Mutations in a minibinder designed against a bacterial GCN5-related N-acetyltransferase

The target is a bacterial GCN5-related N-acetyltransferase.

Target sequence: MELNIQLMDYDKAREISIWTYKDPYSMYNMDGSDECIKEFLSGYYFSVSNKEKKLIGYYCFGKFAQVPIGNQFGAYDSKEFTDIGLGMKPSLCGKGMGIDFFRKGLEFARNELSIEKFRLTVADFNERAIKVYEKLGFKKVDYFERVSDLGKIKFWIMILC

Starting binder sequence: GPDAERVAELFERLEELFEELMEDEVIRDEARRDEIIAEIREVAAEIAELFRRLSPADRARFAEEFPDLYLVFVYLANEEREN

In silico complex, binder last:
């Protein structure tokens, strides 16, 4: 898979901001708001396109890849790791592309951002993503739970050295 | 040192520029976004030039002080070299 990875721009941020995922992954849906687009333009996000310039997904590196409530549990206290997040275009999800997509993100991070140690946060119900991360060598090292009026979600903290 | 002080000022400016890029009046103004992005690239290039003269300790300090902004700086510095 040949990918073009660039600093996120407005047009791609707007396109991504309205992506809709099937349940149970609808938790990752964005709302198309200006606030969502602003986050994508923060300097933390990179757009990922194929050679035909069609959007495939995005990578995120740094604090916006964290789940904020996790700070109350010390989930991000270690500063030796860089947090990584990612998203694939919904129509491409579940087609066996996840491992190559994430591997390319790790290669980009190492080669272009000089990142060597990675941390990620993933909801326990996202078995598909967890399998990809484990195949790439990520290990579960901690967890925390987010409790709200809508229920409880368990998040794993995983690292790759 | 004066190079390290200048780099600190430039990282603060870079942070301001990304914050400006996210303002309501700017986010929907393509011409203004392009201007800010151009200035971001100019600031990153100046940091990269000064960075070559810094000690390894000073370089590590900036990576620690601006951990997330440092990542986008490294990207921009590498993008510049390839052009």
């Amino acid at each position: 898979m040949e990918l073009n990875i660039q600093l996120m721009d407005y047009d791609k941020a707007r396109e991504i901001s309205i992506w809709t995922y099937k349940d149970p992954y609808s938790m990752y849906n964005m709302d198309g708001s200006d606030e969502c687009i602003k986050e994508f333009l923060s300097g933390y996000y990179f757009s990922v396109s194929n050679k035909e310039k069609k959007l495939i997904g995005y990578y995120c590196f740094g604090k916006f890849a964290q789940v904020p409530i996790g700070n109350q549990f010390g989930a991000y206290d270690s500063k030796e790791f860089t947090d990584i997040g990612l998203g694939m275009k919904p129509s491409l999800c579940g087609k066996g592309m996840g491992i190559d997509f994430f591997r390319k993100g790790l290669e980009f991070a190492r080669n272009e951002l000089s990142i060597e140690k990675f941390r990620l946060t993933v909801a326990d119900f996202n078995e598909r993503a967890i399998k990809v991360y484990e195949k790439l060598g990520f290990k579960k090292v901690d967890y925390f739970e987010r409790v709200s009026d809508l229920g409880k979600i368990k998040f794993w903290i995983m690292i790759l050295c | 040192g004066p190079d390290a002080e200048r780099v600190a000022e430039l990282f603060e400016r870079l942070e301001e520029l990304f914050e400006e890029l996210m303002e309501d009046e700017v986010i929907r103004d393509e011409a203004r976004r392009d201007e800010i992005i151009a200035e971001i690239r100019e600031v990153a290039a100046e940091i990269a030039e000064l960075f070559r003269r810094l000690s390894p300790a000073d370089r590590a300090r900036f990576a620690e002080e601006f951990p997330d902004l440092y990542l986008v700086f490294v990207y921009l510095a590498n993008e510049e070299r390839e052009n």

All structures and outcomes reported here come from a structural model and, though plausible, have not been checked by experiment.

With the starting design as the baseline, the first mutant changes binder leucine 71 to tyrosine and glutamate 82 to asparagine. Leu71 packs against target Phe61 and Ile115, while Glu82 lies near the like-charged target Glu112. The mutant is predicted to bind more weakly. Tyr71 keeps Ile115 but trades Phe61 for a hydrogen bond to target Thr82, and Asn82 finds no steady partner. The larger, more polar ring may suit this hydrophobic patch poorly.

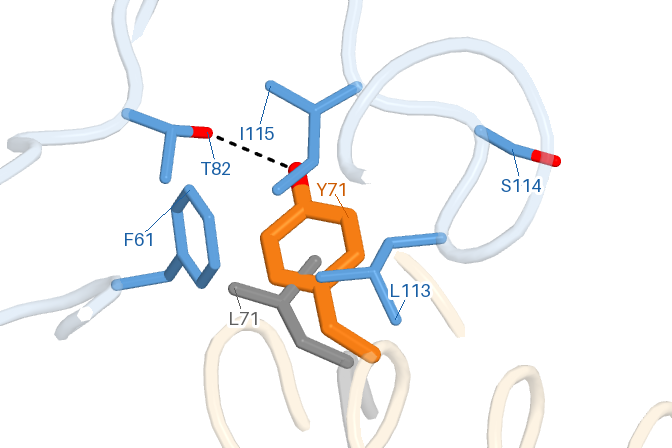
Leucine 71 to tyrosine near target Phe61, Thr82 and Ile115, with the old side chain gray, the new one orange and target residues blue. The close-ups each come from a single predicted structure, whose polar contacts are dashed; the text follows the consensus of the predictions, so the two can differ.

The next mutant changes arginine 33 to isoleucine, at a position resting on target Tyr10, and glutamate 82 to aspartate, beside target Glu112. By the model, it is far less likely to bind. No reliable complex emerges, so the cause is unclear, although aspartate retains the potentially repulsive charge.

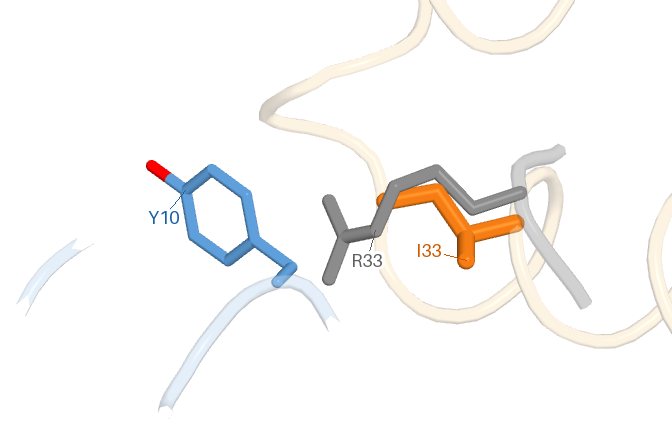
Arginine 33 to isoleucine, with target Tyr10.

Binder Phe18 lies against target Ser42 and Gly43, and Val72 also touches Gly43. Changing phenylalanine 18 to valine and valine 72 to glutamate makes binding far less likely, by the model. The binder cannot be placed with confidence. Glycine leaves the backbone exposed, and covering it may favor a broad ring and an uncharged neighbor.

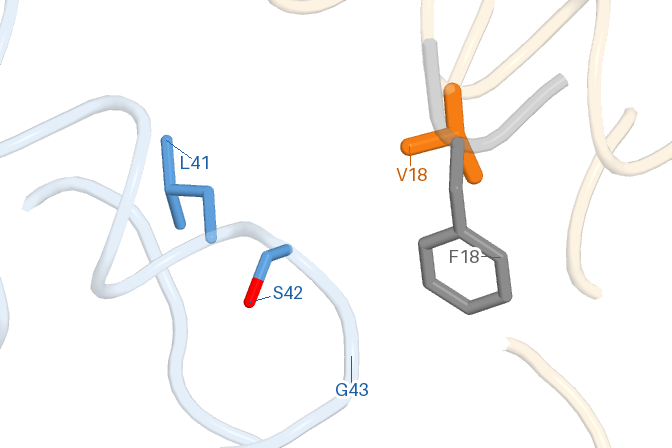
Phenylalanine 18 to valine, with target Leu41, Ser42 and Gly43.

Another mutant combines leucine 21 to glutamate, aspartate 24 to phenylalanine and arginine 33 to lysine. Leu21 grazes target Leu41, Asp24 forms a salt bridge with target Lys38 near Glu35, and Arg33 rests on target Tyr10. Predicted binding is far weaker, with no dependable structure. Losing the salt bridge and placing a charge beside Leu41 are both possible causes.

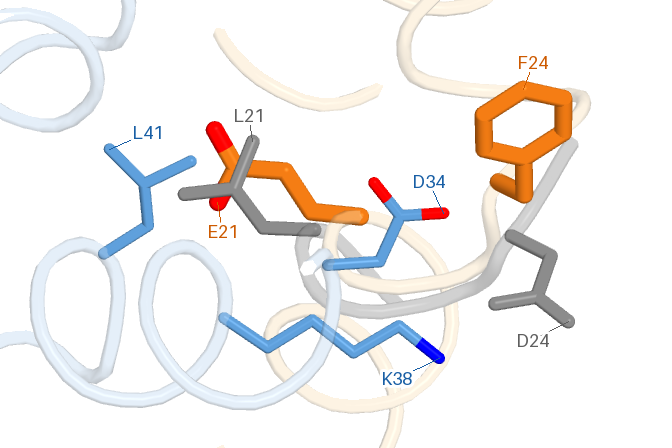
Aspartate 24 to phenylalanine and leucine 21 to glutamate, with target Asp34, Lys38 and Leu41.

Arginine 33 to valine is then paired with aspartate 68 to methionine and valine 72 to threonine. Arg33 and Val72 touch target Tyr10 and Gly43, respectively, while Asp68 hydrogen-bonds to target Tyr44 and the Lys63 backbone. This mutant is far less likely to bind, by the model, and its position is unresolved. Methionine is a poor substitute for aspartate's hydrogen bonding, but any of the mutations could contribute.

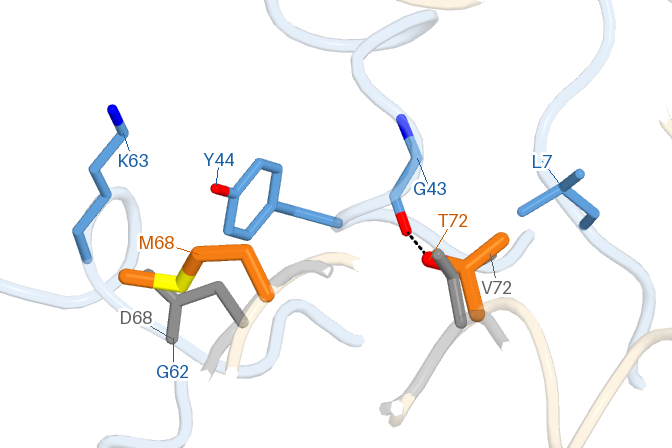
Aspartate 68 to methionine and valine 72 to threonine, with target Gly43, Tyr44 and Lys63.

The following mutant changes alanine 48 to lysine, alanine 63 to serine and phenylalanine 66 to tyrosine, all at positions without steady target contact. It is about as likely to bind as the baseline, by the model, and is not kept. The new residues also make no lasting contact, which probably explains the tolerance.

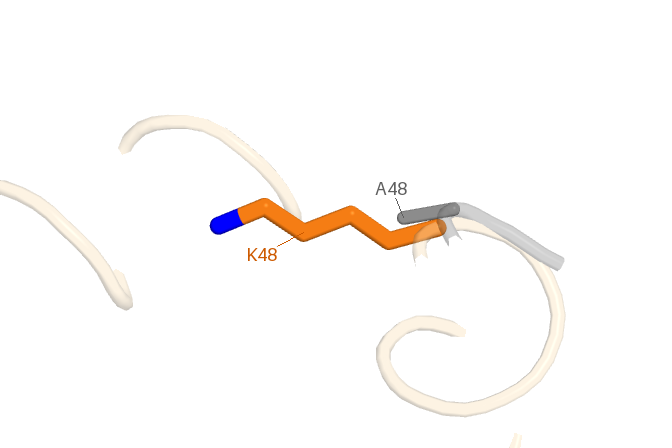
Alanine 48 to lysine, with no target residue close enough to draw.

Binder Met22 packs against target Lys38 and Ser42, and Leu71 against target Phe61 and Ile115. With methionine 22 to glutamate and leucine 71 to glutamate, the design is predicted to bind far more weakly. The model settles on no clear arrangement. Burying a carboxylate against the hydrophobic partners of position 71 would plausibly be costly.

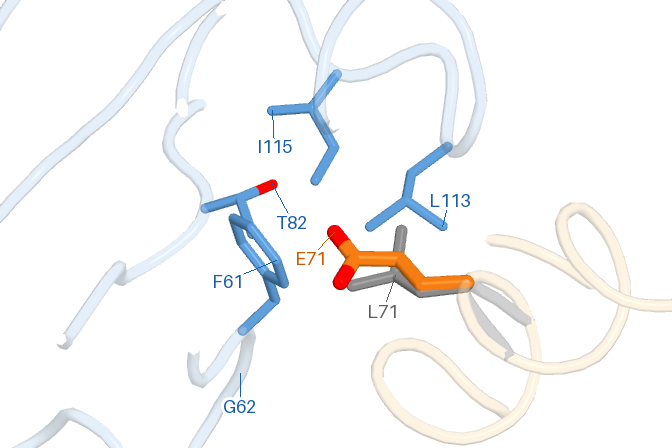
Leucine 71 to glutamate, laid onto the earlier design's pose, with target Phe61, Leu113 and Ile115.

Next come tyrosine 75 to methionine and glutamate 82 to lysine. Tyr75 sits against target Phe46, Phe108 and Leu113, and Glu82 neighbors target Glu112. By the model, binding becomes far less likely. Met75 keeps both phenylalanines and reaches target Ile5 and Gln6 but loses Leu113, and Lys82 makes no steady contact. Binder Asn78 gains a hydrogen bond to Glu112, while Asp68 loses its bond to the target Lys63 backbone. A flexible chain may fill this aromatic site less well than a ring.

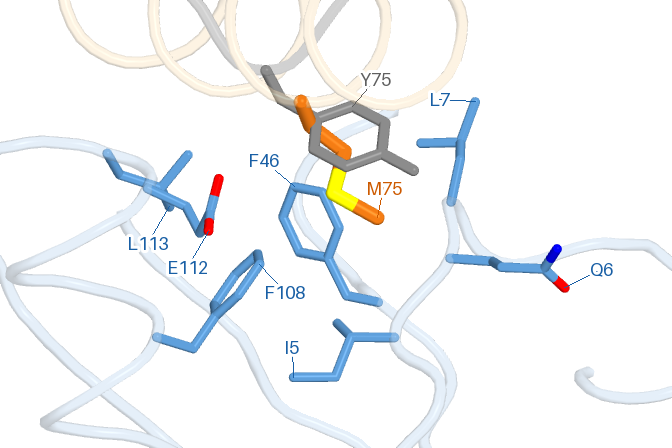
Tyrosine 75 to methionine, with target Ile5, Gln6, Phe46, Phe108 and Leu113.

A further mutant changes proline 67 to glutamine and leucine 71 to proline. Pro67 has no steady partner, whereas Leu71 touches target Phe61 and Ile115. It is predicted to bind more tightly and becomes the baseline. Gln67 hydrogen-bonds to the target Lys79 backbone, and Pro71 packs against target Leu113 and Ile115, although binder Asp68 loses its hydrogen bonds to the target. Moving the proline along the helix may reseat this segment favorably, but neither mutation is tested alone.

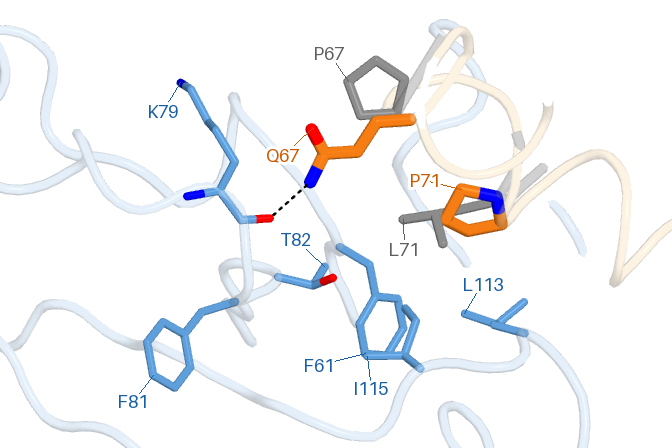
Leucine 71 to proline and proline 67 to glutamine, with target Lys79, Leu113 and Ile115.

On this baseline, Arg33 rests on target Tyr10, and Val74 on target Leu113 and Ser114. Changing arginine 33 to isoleucine and valine 74 to asparagine leaves the design less likely to bind, by the model. Ile33 still touches Tyr10, and binder Glu30 joins it, coming near the like-charged target Asp11. Asn74 hydrogen-bonds to the Leu113 backbone but loses Ser114. The new repulsion or the reduced nonpolar packing may outweigh that bond.

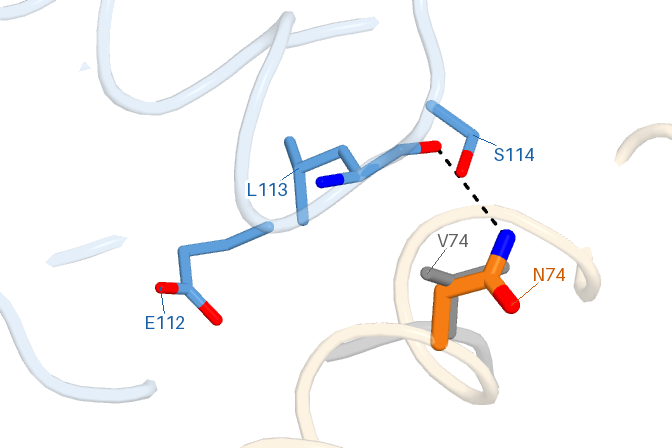
Valine 74 to asparagine, with target Glu112, Leu113 and Ser114.

The next mutant carries isoleucine 27 to valine, aspartate 68 to glutamate and tyrosine 75 to arginine. Ile27 packs against target Asp34, Lys38 and Leu41, Asp68 against target Tyr44, and Tyr75 against target Phe46, Phe108 and Leu113. Far weaker binding is predicted, and no trustworthy complex forms. The least conservative mutation, which puts a charge in the hydrophobic site of Tyr75, is the likeliest cause.

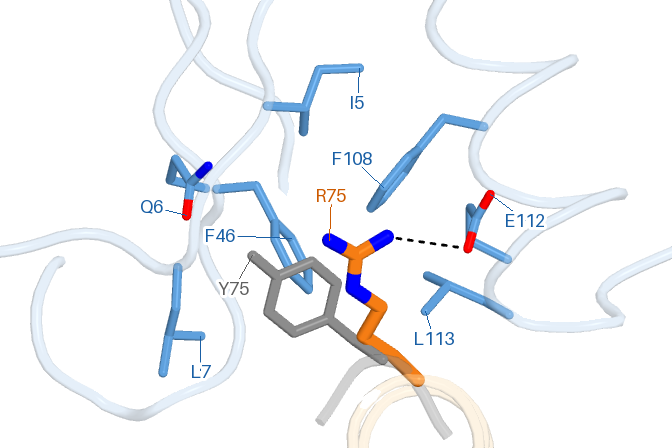
Tyrosine 75 to arginine, with target Phe46, Phe108, Glu112 and Leu113.

Arginine 28 to tyrosine is combined with glutamine 67 to glutamate and proline 71 to valine. Arg28 forms a salt bridge with target Asp34, Gln67 bonds to the target Lys79 backbone, and Pro71 touches target Leu113 and Ile115. The mutant is less likely to bind, by the model. Tyr28 hydrogen-bonds to Asp34, Glu67 only brushes Lys79, and Val71 keeps the same partners. Losing the salt bridge and the Lys79 bond may matter more than the gains elsewhere, which include binder Asp68 bonding again to the target Lys63 backbone.

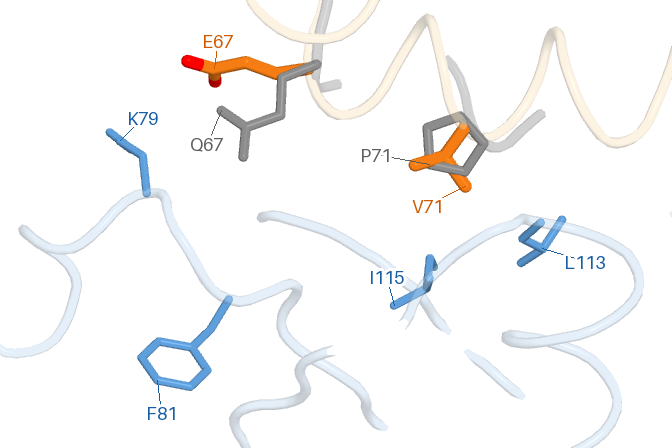
Proline 71 to valine and glutamine 67 to glutamate, with target Lys79, Leu113 and Ile115.

Another mutant changes glutamate 23 to glycine, aspartate 68 to threonine and valine 74 to lysine. Glu23 grazes target Lys38, Asp68 touches target Tyr44, and Val74 touches target Leu113 and Ser114. It is predicted to bind far more weakly. Gly23 still grazes Lys38, but Thr68 has no steady partner and Lys74 keeps only Leu113. Binder Met22 also loses Lys38, and Asn78 its bond to the target Glu112 backbone, suggesting a general loosening.

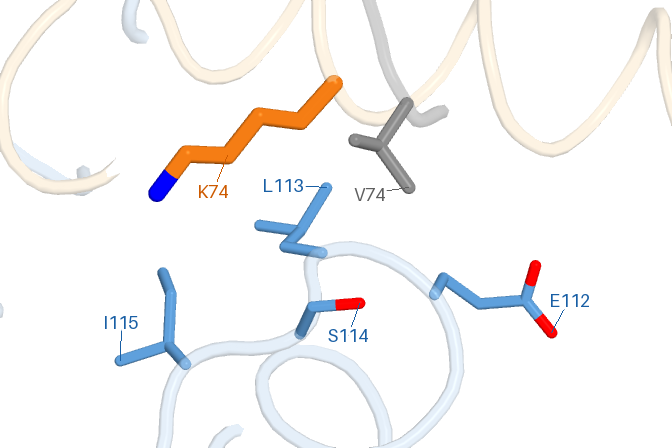
Valine 74 to lysine, with target Glu112, Leu113, Ser114 and Ile115.

Binder Asp68 packs against target Tyr44, while Tyr70 has no steady partner. With aspartate 68 to glutamate and tyrosine 70 to phenylalanine, binding is more likely, by the model, and the baseline takes both mutations. Glu68 keeps Tyr44 and hydrogen-bonds to the target Lys63 backbone, and binder Asn78 gains a bond to target Glu112. Phe70 makes no steady contact, so glutamate's longer reach is the simpler explanation. This also suggests that Glu68 is not what harms the earlier Arg75 mutant.

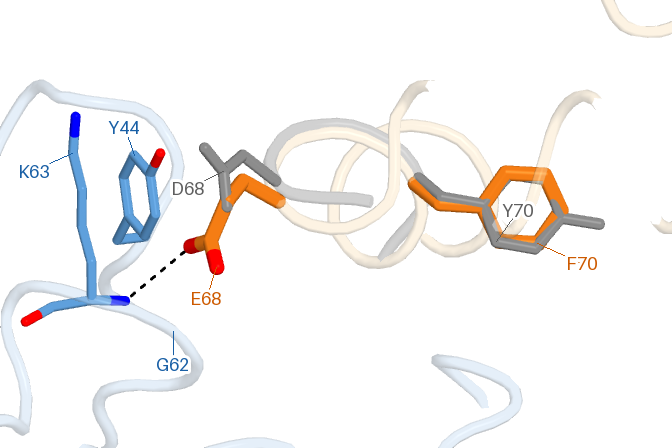
Aspartate 68 to glutamate and tyrosine 70 to phenylalanine, with target Tyr44, Gly62 and Lys63.

Methionine 22 to glutamine is then joined by alanine 63 to arginine and glutamate 82 to arginine. Met22 touches target Lys38 and Ser42, Ala63 has no steady partner, and Glu82 lies near target Glu112. The model predicts tighter binding, and this mutant becomes the baseline. Gln22 keeps the same partners, Arg63 hydrogen-bonds to target Ser114, and Arg82 forms a salt bridge with Glu112, while binder Asn78 loses its recently gained bond. Both arginines may help. Charge alone seems insufficient at position 82, since the earlier lysine forms no such bridge, albeit in a different background.

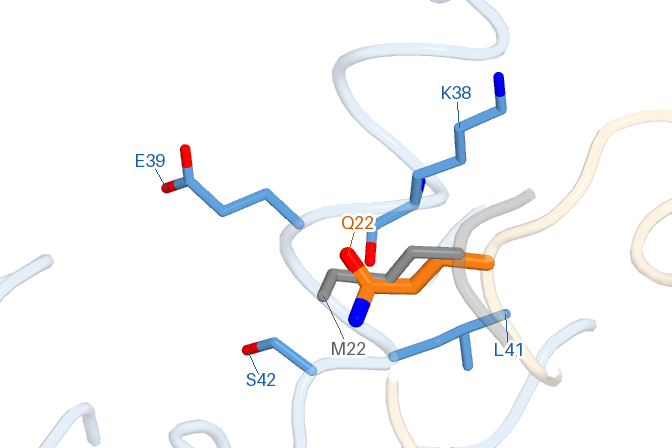
Methionine 22 to glutamine, with target Lys38, Glu39, Leu41 and Ser42.

The following mutant combines phenylalanine 18 to tyrosine, aspartate 24 to lysine and isoleucine 27 to alanine. Phe18 covers target Ser42 and Gly43, Asp24 pairs with target Lys38, and Ile27 packs against target Tyr10, Ile37 and Lys38. By the model, it is far less likely to bind. Tyr18 keeps its partners, but Lys24 has none and Ala27 scarcely reaches the target. Binder Leu21 also loses target Leu41, and Gln67 its bond to target Lys79. The missing salt bridge and hydrophobic bulk probably explain the decline.

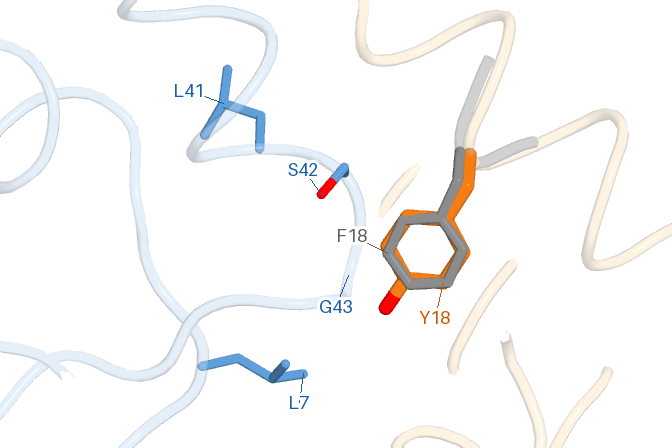
Phenylalanine 18 to tyrosine, with target Leu7, Leu41, Ser42 and Gly43.

The best design carries Gln22, Arg63, Gln67, Glu68, Phe70, Pro71 and Arg82. It has a confidently modelled interface and is predicted to bind far more tightly than the starting design.

Final binder sequence: GPDAERVAELFERLEELFEELQEDEVIRDEARRDEIIAEIREVAAEIAELFRRLSPADRARFREEFQELFPVFVYLANEERRN

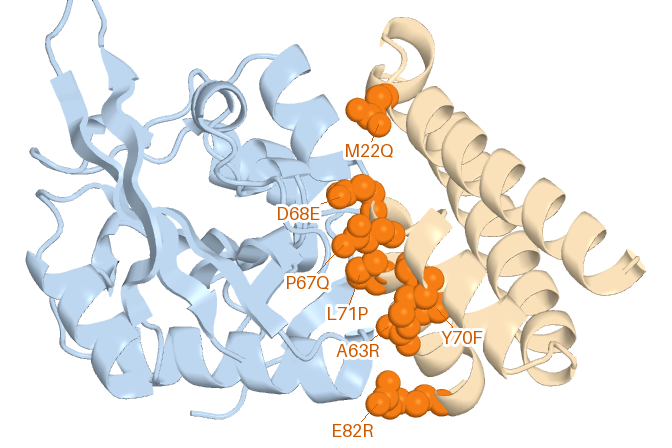
The whole final complex, with the target pale blue, the binder pale orange and side chains that differ from the start as orange spheres.

For this target, the predictions favor nonpolar packing supported by well-placed polar contacts, though every mutant combines several mutations, so individual preferences are inferred. Binder position 75 suits an aromatic ring against target Phe46, Phe108 and Leu113. Compact nonpolar residues at 71 and 74 cover the target's Leu113 to Ile115 stretch. Binder Phe18 and Val72 cover target Gly43, Leu21 meets target Leu41, and Ile27 supplies bulk against target Tyr10 and Ile37, with Arg33 also on Tyr10.

Around this packing, the model favors binder Asp24, Arg28 and Arg82 opposite target Lys38, Asp34 and Glu112, respectively. It also favors long polar side chains at 63, 67 and 68 that reach target Ser114 and the backbones of Lys79 and Lys63. The predictions argue against charges at binder positions 71, 72, 74 and 75, smaller residues at 18 and 27, and giving up the salt bridges.